Substitutions in a nanobody directed at translation initiation factor IF-3

The surface of bacterial translation initiation factor IF-3 covered by this nanobody consists mainly of a helix rich in charged residues, a neighbouring strand and nearby loops. All structures and binding outcomes described here come from computational prediction, and none has been measured.

Target sequence: MCKIMDYGKYKFEQKKKEKEAKKKQRAKMQNVKEIKFRVKIEDHDYRTKVKHIREFIEDGDKVKVWIWFRGRENVHPEIGERLAHRIIEDLSDIAKVEKPPKKEGRNMIFTLVPKQ

Starting nanobody sequence: QVQLVETGGGLVQTGGSLRLSCKASGRTFIIVLVGWFRQAPGKERDFVAKIFAAGSKTTYADSVKGRFTISRDNASNMVYLLMNNLKPEDTAVYYCAASEYGSGDSTEPSDFNYWGQGTQVTVSS

Backbone model:
């Protein structure tokens, strides 16, 4: 029975446990910053907010990102998903995802932490 | 939950080309990173290439750089690995993998939490 165990899934679960223990220790010593994006954010404001996230991450802070939807935008969560993935990609050189994007009411929320 | 299915493997002559496909299904919006790994008999799974969900940033293992291209179709949740100028040492089972938590540094099998079942690529002399 042991030889039918999924190797990749087993290794992932082991590493996940180790990473979660490390994250708990670091979180006790971090500040948490919050930043909000309109789902229809224009490019200049986008780049300004991404620069601020970069500065927070470089300072060792955890960043909680909110993407908020107005009116009928709320029935189109895919717009927020694309924005979240764009932010994650743009910051991937210095940050990793702690909590993946999740829609909660009129907000899409995810969390970034410094890379280790 | 996310399921990954690879297709496109087969037998090809040295210098030939193949295109592998990986279809993701389920709760795919939580996936931030998709990659390809390969495993020759008796060896560890080795990193081949990865692409972020937004589809612009890619990373390649040195042994495949310039020969392989990873790409993503945002609308269909398909990730492709175009393999050109194949060599016998590229012979392996190729696995699609995905991560909810990955970063630019994620290149180890332990960084990926979803795996496909693999597709065989055999490059003959």
């Amino acid at each position: 029975m042991c030889k039918i165990m999924d190797y990749g899934k087993y290794k992932f679960e082991q590493k996940k446990k180790e990473k979660e223990a490390k994250k708990k220790q670091r979180a006790k010593m971090q500040n948490v910053k919050e930043i909000k994006f309109r789902v229809k954010i224009e490019d200049h404001d986008y780049r300004t907010k991404v620069k601020h996230i970069r500065e927070f991450i470089e300072d060792g802070d955890k960043v909680k990102v909110w993407i908020w939807f107005r009116g009928r935008e709320n029935v189109h969560p895919e717009i927020g998903e694309r924005l979240a993935h764009r932010i994650i990609e743009d910051l991937s050189d210095i940050a990793k995802v702690e909590k993946p994007p999740k829609k909660e009411g009129r907000n899409m929320i995810f969390t970034l932490v410094p890379k280790q | 939950q996310v399921q990954l299915v690879e297709t496109g493997g087969g037998l090809v002559q040295t210098g030939g080309s193949l295109r592998l496909s990986c279809k993701a299904s389920g709760r795919t919006f939580i996936i931030v990173l998709v990659g390809w790994f390969r495993q020759a008999p008796g060896k560890e799974r080795d990193f081949v290439a990865k692409i972020f969900a937004a589809g612009s940033k890619t990373t390649y293992a040195d042994s495949v750089k310039g020969r392989f291209t990873i790409s993503r179709d945002n609308a269909s949740n398909m990730v492709y690995l175009l393999m050109n100028n194949l060599k016998p040492e590229d012979t392996a089972v190729y696995y699609c993998a995905a991560s909810e938590y990955g970063s630019g540094d994620s290149t180890e099998p332990s960084d990926f939490n979803y795996w496909g079942q693999g597709t065989q690529v055999t490059v003959s002399s």

Residues are numbered sequentially along each chain, without an antibody numbering scheme. In the starting model, the binder's CDR1 and CDR2 loops lie against the helix around target H85 and E89, while CDR3 reaches the strand and target K115. Each variant is built on, and compared with, the best design so far, called the incumbent.

1. The first variant carries S56->G in CDR2, where the serine hydrogen-bonds to target E89 through both backbone and side chain. The substitution is predicted to weaken binding. No reliable bound arrangement emerges; glycine may loosen the loop while offering no side chain to engage E89.

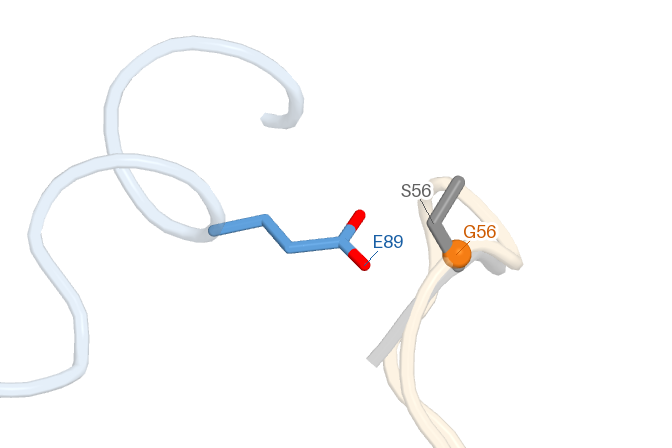
S56->G near target E89, with the old side chain in gray, the new one in orange and target residues in blue. Dashes in these pictures mark polar contacts in a single prediction; only those that persist from model to model count as bonds in the text.

2. N113->M replaces a CDR3 asparagine that rests against target F12. Binding is predicted to be impaired. Methionine might seem a suitable partner for an aromatic ring, but the complex cannot be modelled with confidence, and the cause remains open.

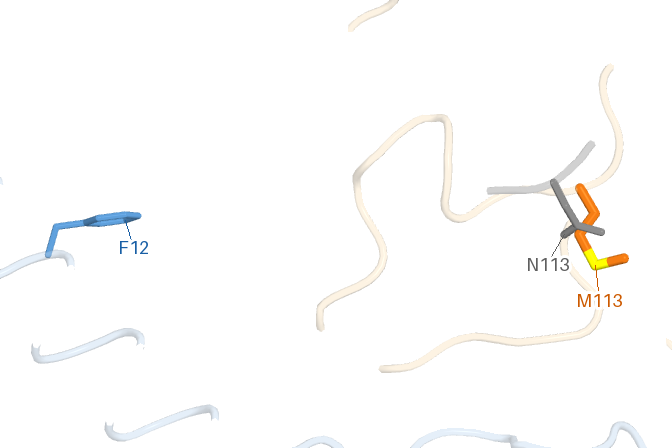
N113->M beside target F12.

3. In CDR2, F52->Y adds a hydroxyl to a ring that lies against target E89 and S92. This is predicted to weaken binding. The variant's placement is uncertain, though the snug site may leave little room for an extra polar group.

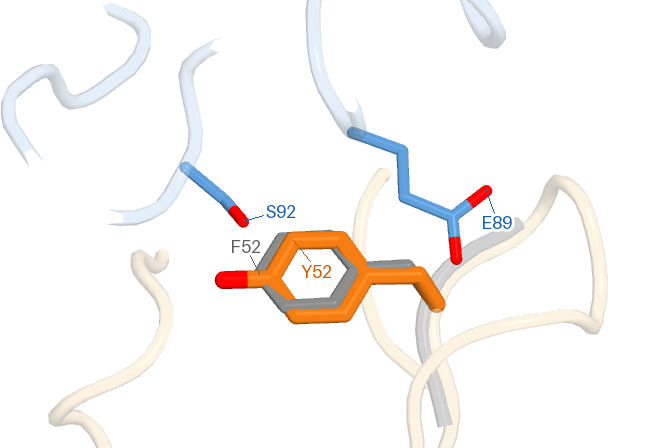
F52->Y with target E89 and S92.

4. S56->N exchanges the serine that hydrogen-bonds to target E89 for an amide. The prediction is again for weaker binding. With no dependable model to inspect, one can only suggest that hydrogen-bonding capacity alone is insufficient here.

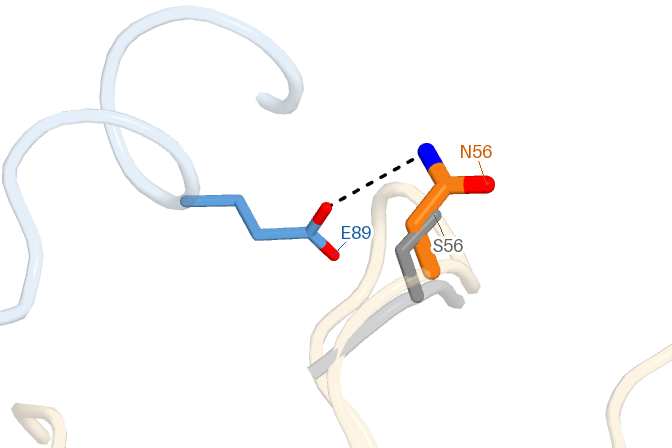
S56->N next to target E89.

5. K57->V alters a CDR2 lysine that lies along target E89 and hydrogen-bonds to both E89 and S92. Valine is predicted to impair binding. The binder's position becomes uncertain, plausibly because a short, nonpolar side chain cannot reproduce the lysine's reach or polar bonds.

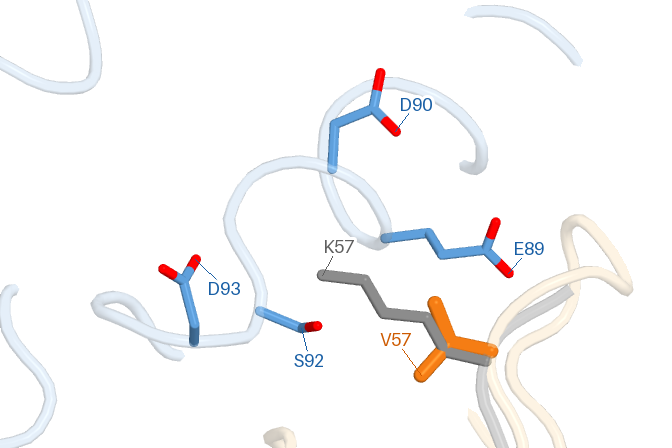
K57->V among target E89, D90, S92 and D93.

6. N113->D puts a negative charge on the CDR3 residue touching target F12. It is predicted to weaken binding. No convincing complex results, and the contact with F12 does not explain why both methionine and aspartate fare worse than asparagine.

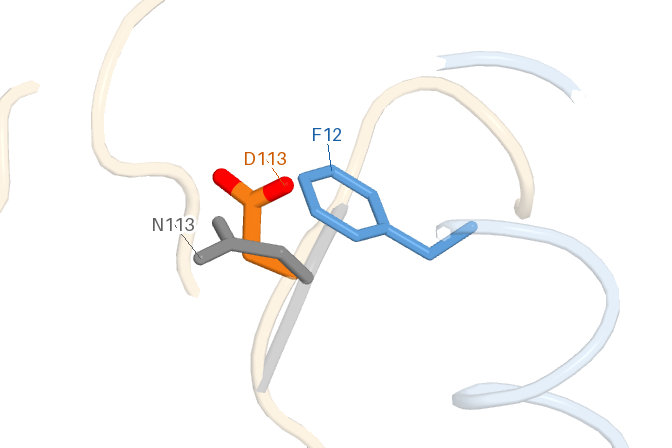
N113->D near target F12, with the variant laid onto the earlier pose.

7. A53->Q lengthens a CDR2 side chain that sits against target H85. Impaired binding is predicted. The model cannot place this variant securely, perhaps because glutamine needs more room than the helix allows.

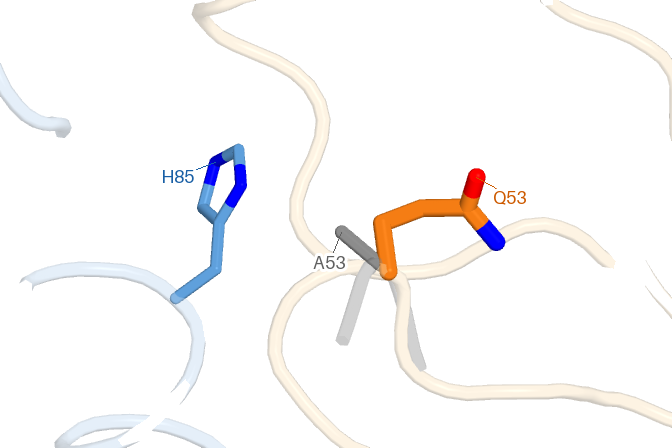
A53->Q beside target H85, with the variant laid onto the earlier pose.

8. S56->R introduces a long, basic side chain in place of the serine hydrogen-bonded to target E89. This is predicted to strengthen binding greatly, and the variant becomes the incumbent. The arginine keeps the backbone hydrogen bond and lies against E89, while binder E100 gains contact with target P100. Reach and positive charge probably suit the acidic E89 and D90, despite the like charge of target R86 nearby.

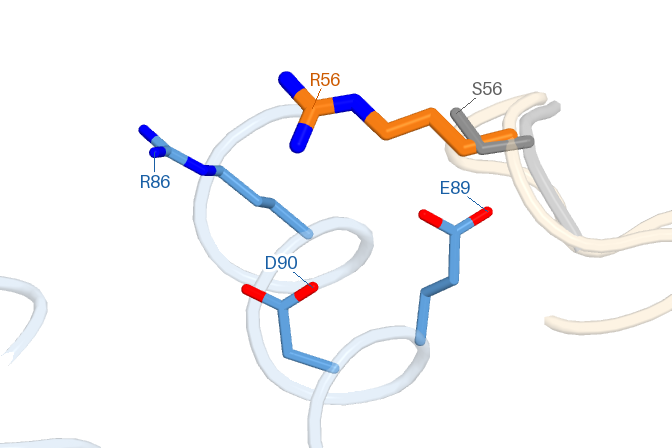
S56->R with target R86, E89 and D90.

9. G55->R changes the adjacent CDR2 glycine, whose backbone hydrogen-bonds to target E89. Binding is predicted to weaken sharply. No trustworthy arrangement is found, suggesting that this turn needs the small size or backbone freedom of glycine.

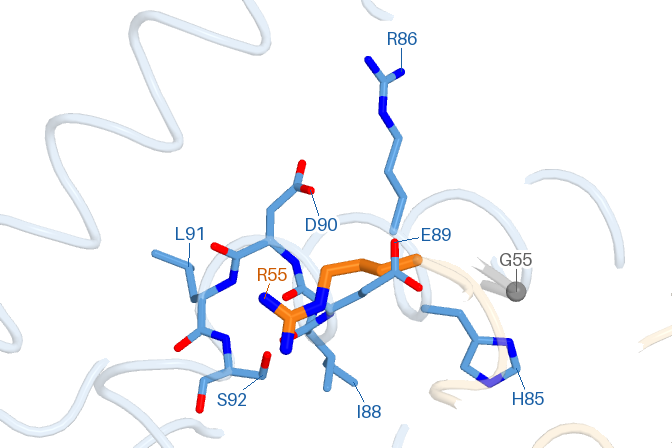
G55->R against target residues including H85, E89 and S92, with the variant laid onto the earlier pose.

10. This variant combines F29->Y and R56->Y. In CDR1, F29 touches target E81 and P101 and makes a backbone hydrogen bond to H85; R56 lies against target E89 and bonds to it through the backbone. The pair is predicted to impair binding severely. Y29 retains the phenylalanine's contacts, whereas Y56 keeps only the backbone bond. Losing the arginine is thus the likelier cause, although neither substitution is tested alone.

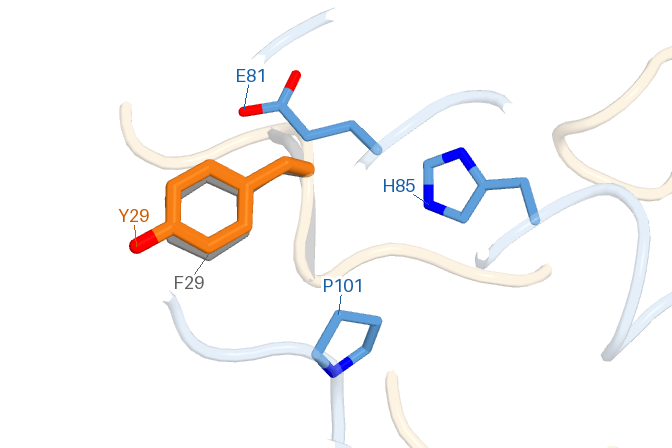
F29->Y with target E81, H85 and P101, with the old binder laid onto the new pose.

11. Y101->T shrinks a CDR3 residue whose ring rests on target E98 and P100. The substitution is predicted to improve binding and is carried forward. Threonine contacts target V97 instead, and its compact, branched side chain may let the loop settle closer to the strand.

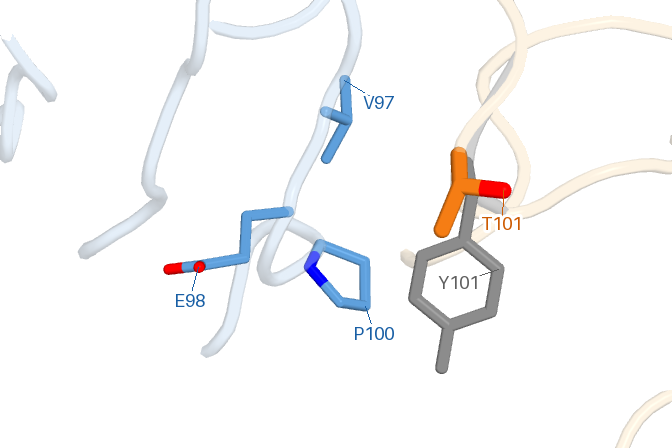
Y101->T with target V97, E98 and P100.

12. S103->Q enlarges a CDR3 serine that sits against target K96 and K115. Weaker binding is predicted. Glutamine only grazes K115, and other binder residues suffer: T101 leaves target V97, G104 loses its backbone hydrogen bond to target S92, and D105 no longer rests on K115. The longer side chain appears to displace the loop.

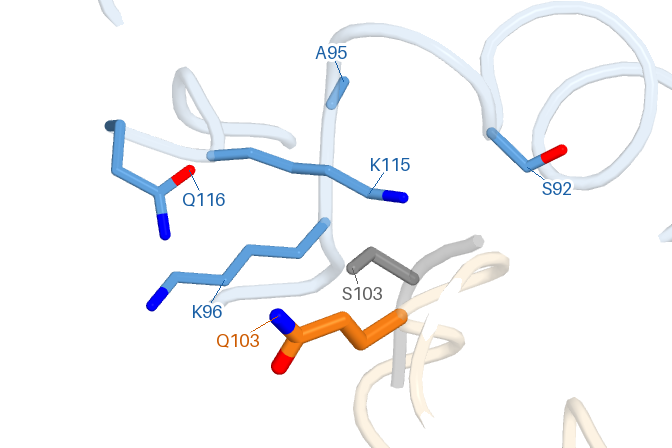
S103->Q among target S92, A95, K96, K115 and Q116.

13. S103->L places a hydrophobic side chain at the same site beside target K96 and K115. It is predicted to weaken binding considerably. Leucine touches K96 alone, and binder T101 and D105 again lose their packing against target V97 and K115. Size is probably the shared difficulty, since polar and nonpolar replacements both disturb their neighbours.

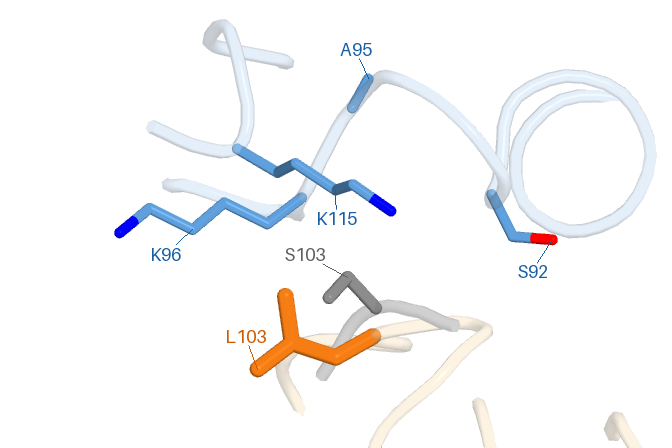
S103->L among target S92, A95, K96 and K115.

14. R56->K conserves the charge of an arginine that, in the current incumbent's model, lies against target E89 and forms salt bridges with E89 and D90. The exchange is predicted to impair binding. Lysine retains only the backbone hydrogen bond to E89, which suggests that arginine's broad guanidinium group matters beyond its charge.

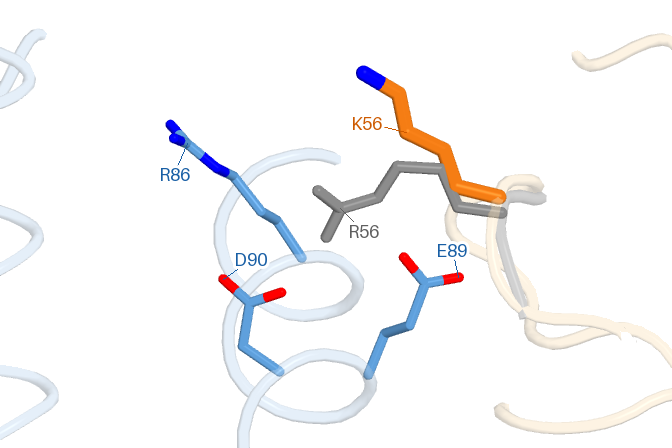
R56->K with target R86, E89 and D90.

15. R56->I gives the position bridging target E89 and D90 a branched hydrocarbon. This too is predicted to weaken binding. Isoleucine keeps the packing and backbone bond to E89, but the salt bridges vanish, as does the bond from binder G55 to E89. Packing alone seems not to replace arginine.

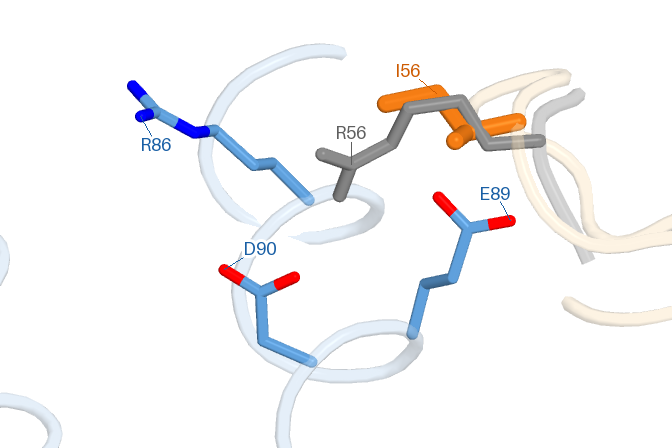
R56->I with target R86, E89 and D90.

16. I30->K and G55->S are introduced together, altering a CDR1 contact with target P100 and the CDR2 glycine bonded to target E89. A large loss of binding strength is predicted. The complex cannot be modelled reliably. The result agrees with the earlier sensitivity of G55, but a charge in place of the nonpolar I30 could also be responsible.

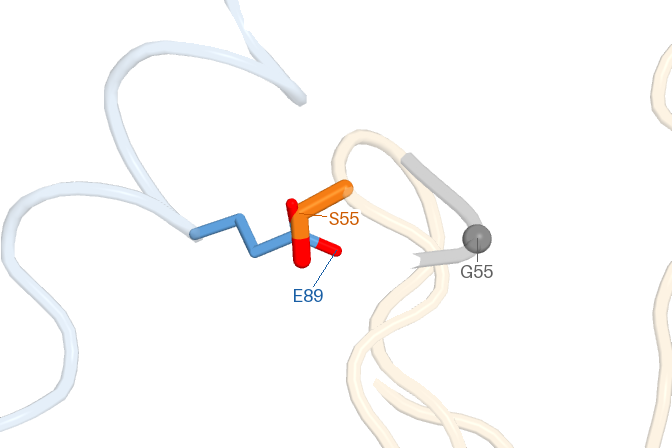
G55->S near target E89, with the variant laid onto the earlier pose.

17. F29->S is paired with G104->A. The CDR1 phenylalanine touches target E81 and P101 and bonds through its backbone to H85, while the CDR3 glycine shares a backbone hydrogen bond with target S92. Together they are predicted to strengthen binding, giving a new incumbent. S29 gives up P101 but keeps the other contacts, and A104 adds packing against S92 to its backbone bond. The methyl group may fill a small gap, but the credit cannot be assigned to either substitution.

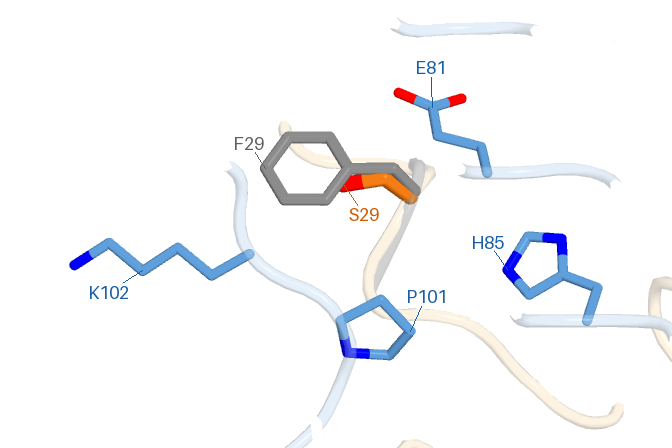
F29->S with target E81, H85, P101 and K102.

18. S29->G is combined with F52->Y, changing the serine that meets target E81 and H85 and the ring lying on target E89 and S92. The variant is predicted to impair binding. G29 keeps the backbone bond to H85 but loses E81, while Y52 preserves the ring's contacts. Elsewhere, binder T101 loses a backbone hydrogen bond to target V97, and A104 its packing on S92. Either substitution may contribute, and F52->Y was already unfavourable alone.

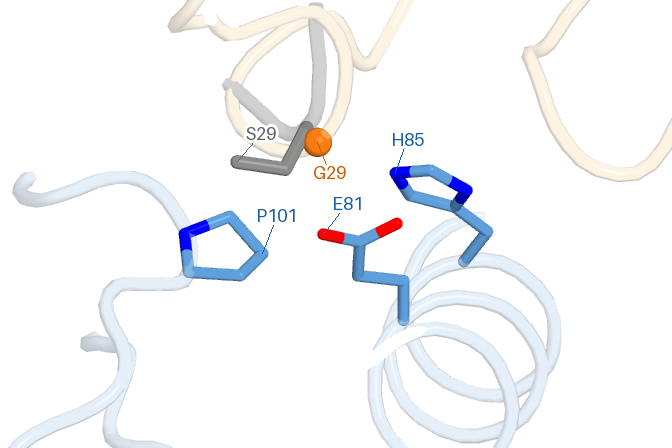
S29->G with target E81, H85 and P101.

The best design overall is variant 17, which carries F29->S, S56->R, Y101->T and G104->A. It is predicted to bind far more strongly than the starting nanobody, and its interface is modelled with confidence.

Final nanobody sequence: QVQLVETGGGLVQTGGSLRLSCKASGRTSIIVLVGWFRQAPGKERDFVAKIFAAGRKTTYADSVKGRFTISRDNASNMVYLLMNNLKPEDTAVYYCAASETGSADSTEPSDFNYWGQGTQVTVSS

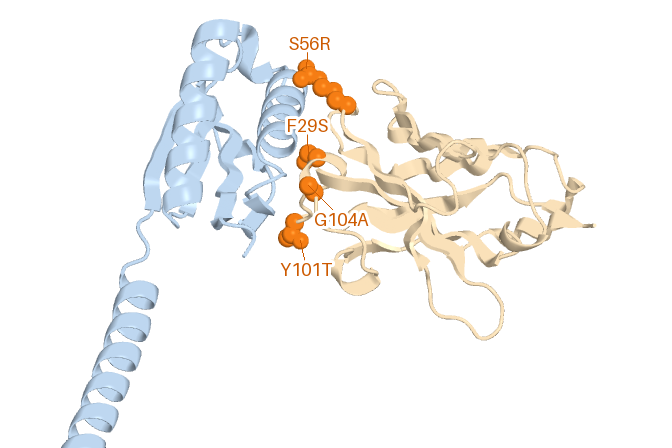
The final complex, with the target in pale blue, the binder in pale orange and the side chains that differ from the start as orange spheres.

On this target, the predictions favor a CDR2 that closely embraces E89, with backbone hydrogen bonds from binder positions 55 to 57. They prefer phenylalanine at 52, alanine at 53, glycine at 55, lysine at 57 and especially arginine at 56, although its salt bridges appear in only some models and are absent from the final one. CDR1 holds target H85 through backbone bonds and accommodates serine at 29, while the nonpolar I30 and V32 cover target P100, I88 and V97.

In CDR3, the predictions favor compact side chains: threonine at 101 against target V97, serine at 103 beside target K96 and K115, and alanine at 104 against target S92, the last supported only together with S29. Binder D105 supplies a salt bridge to K115. They argue against added bulk at binder positions 53, 55 and 103, a hydroxyl on the ring at 52, and replacement of R56 or K57. Asparagine is also preferred at 113, although it makes no target contact in the final model.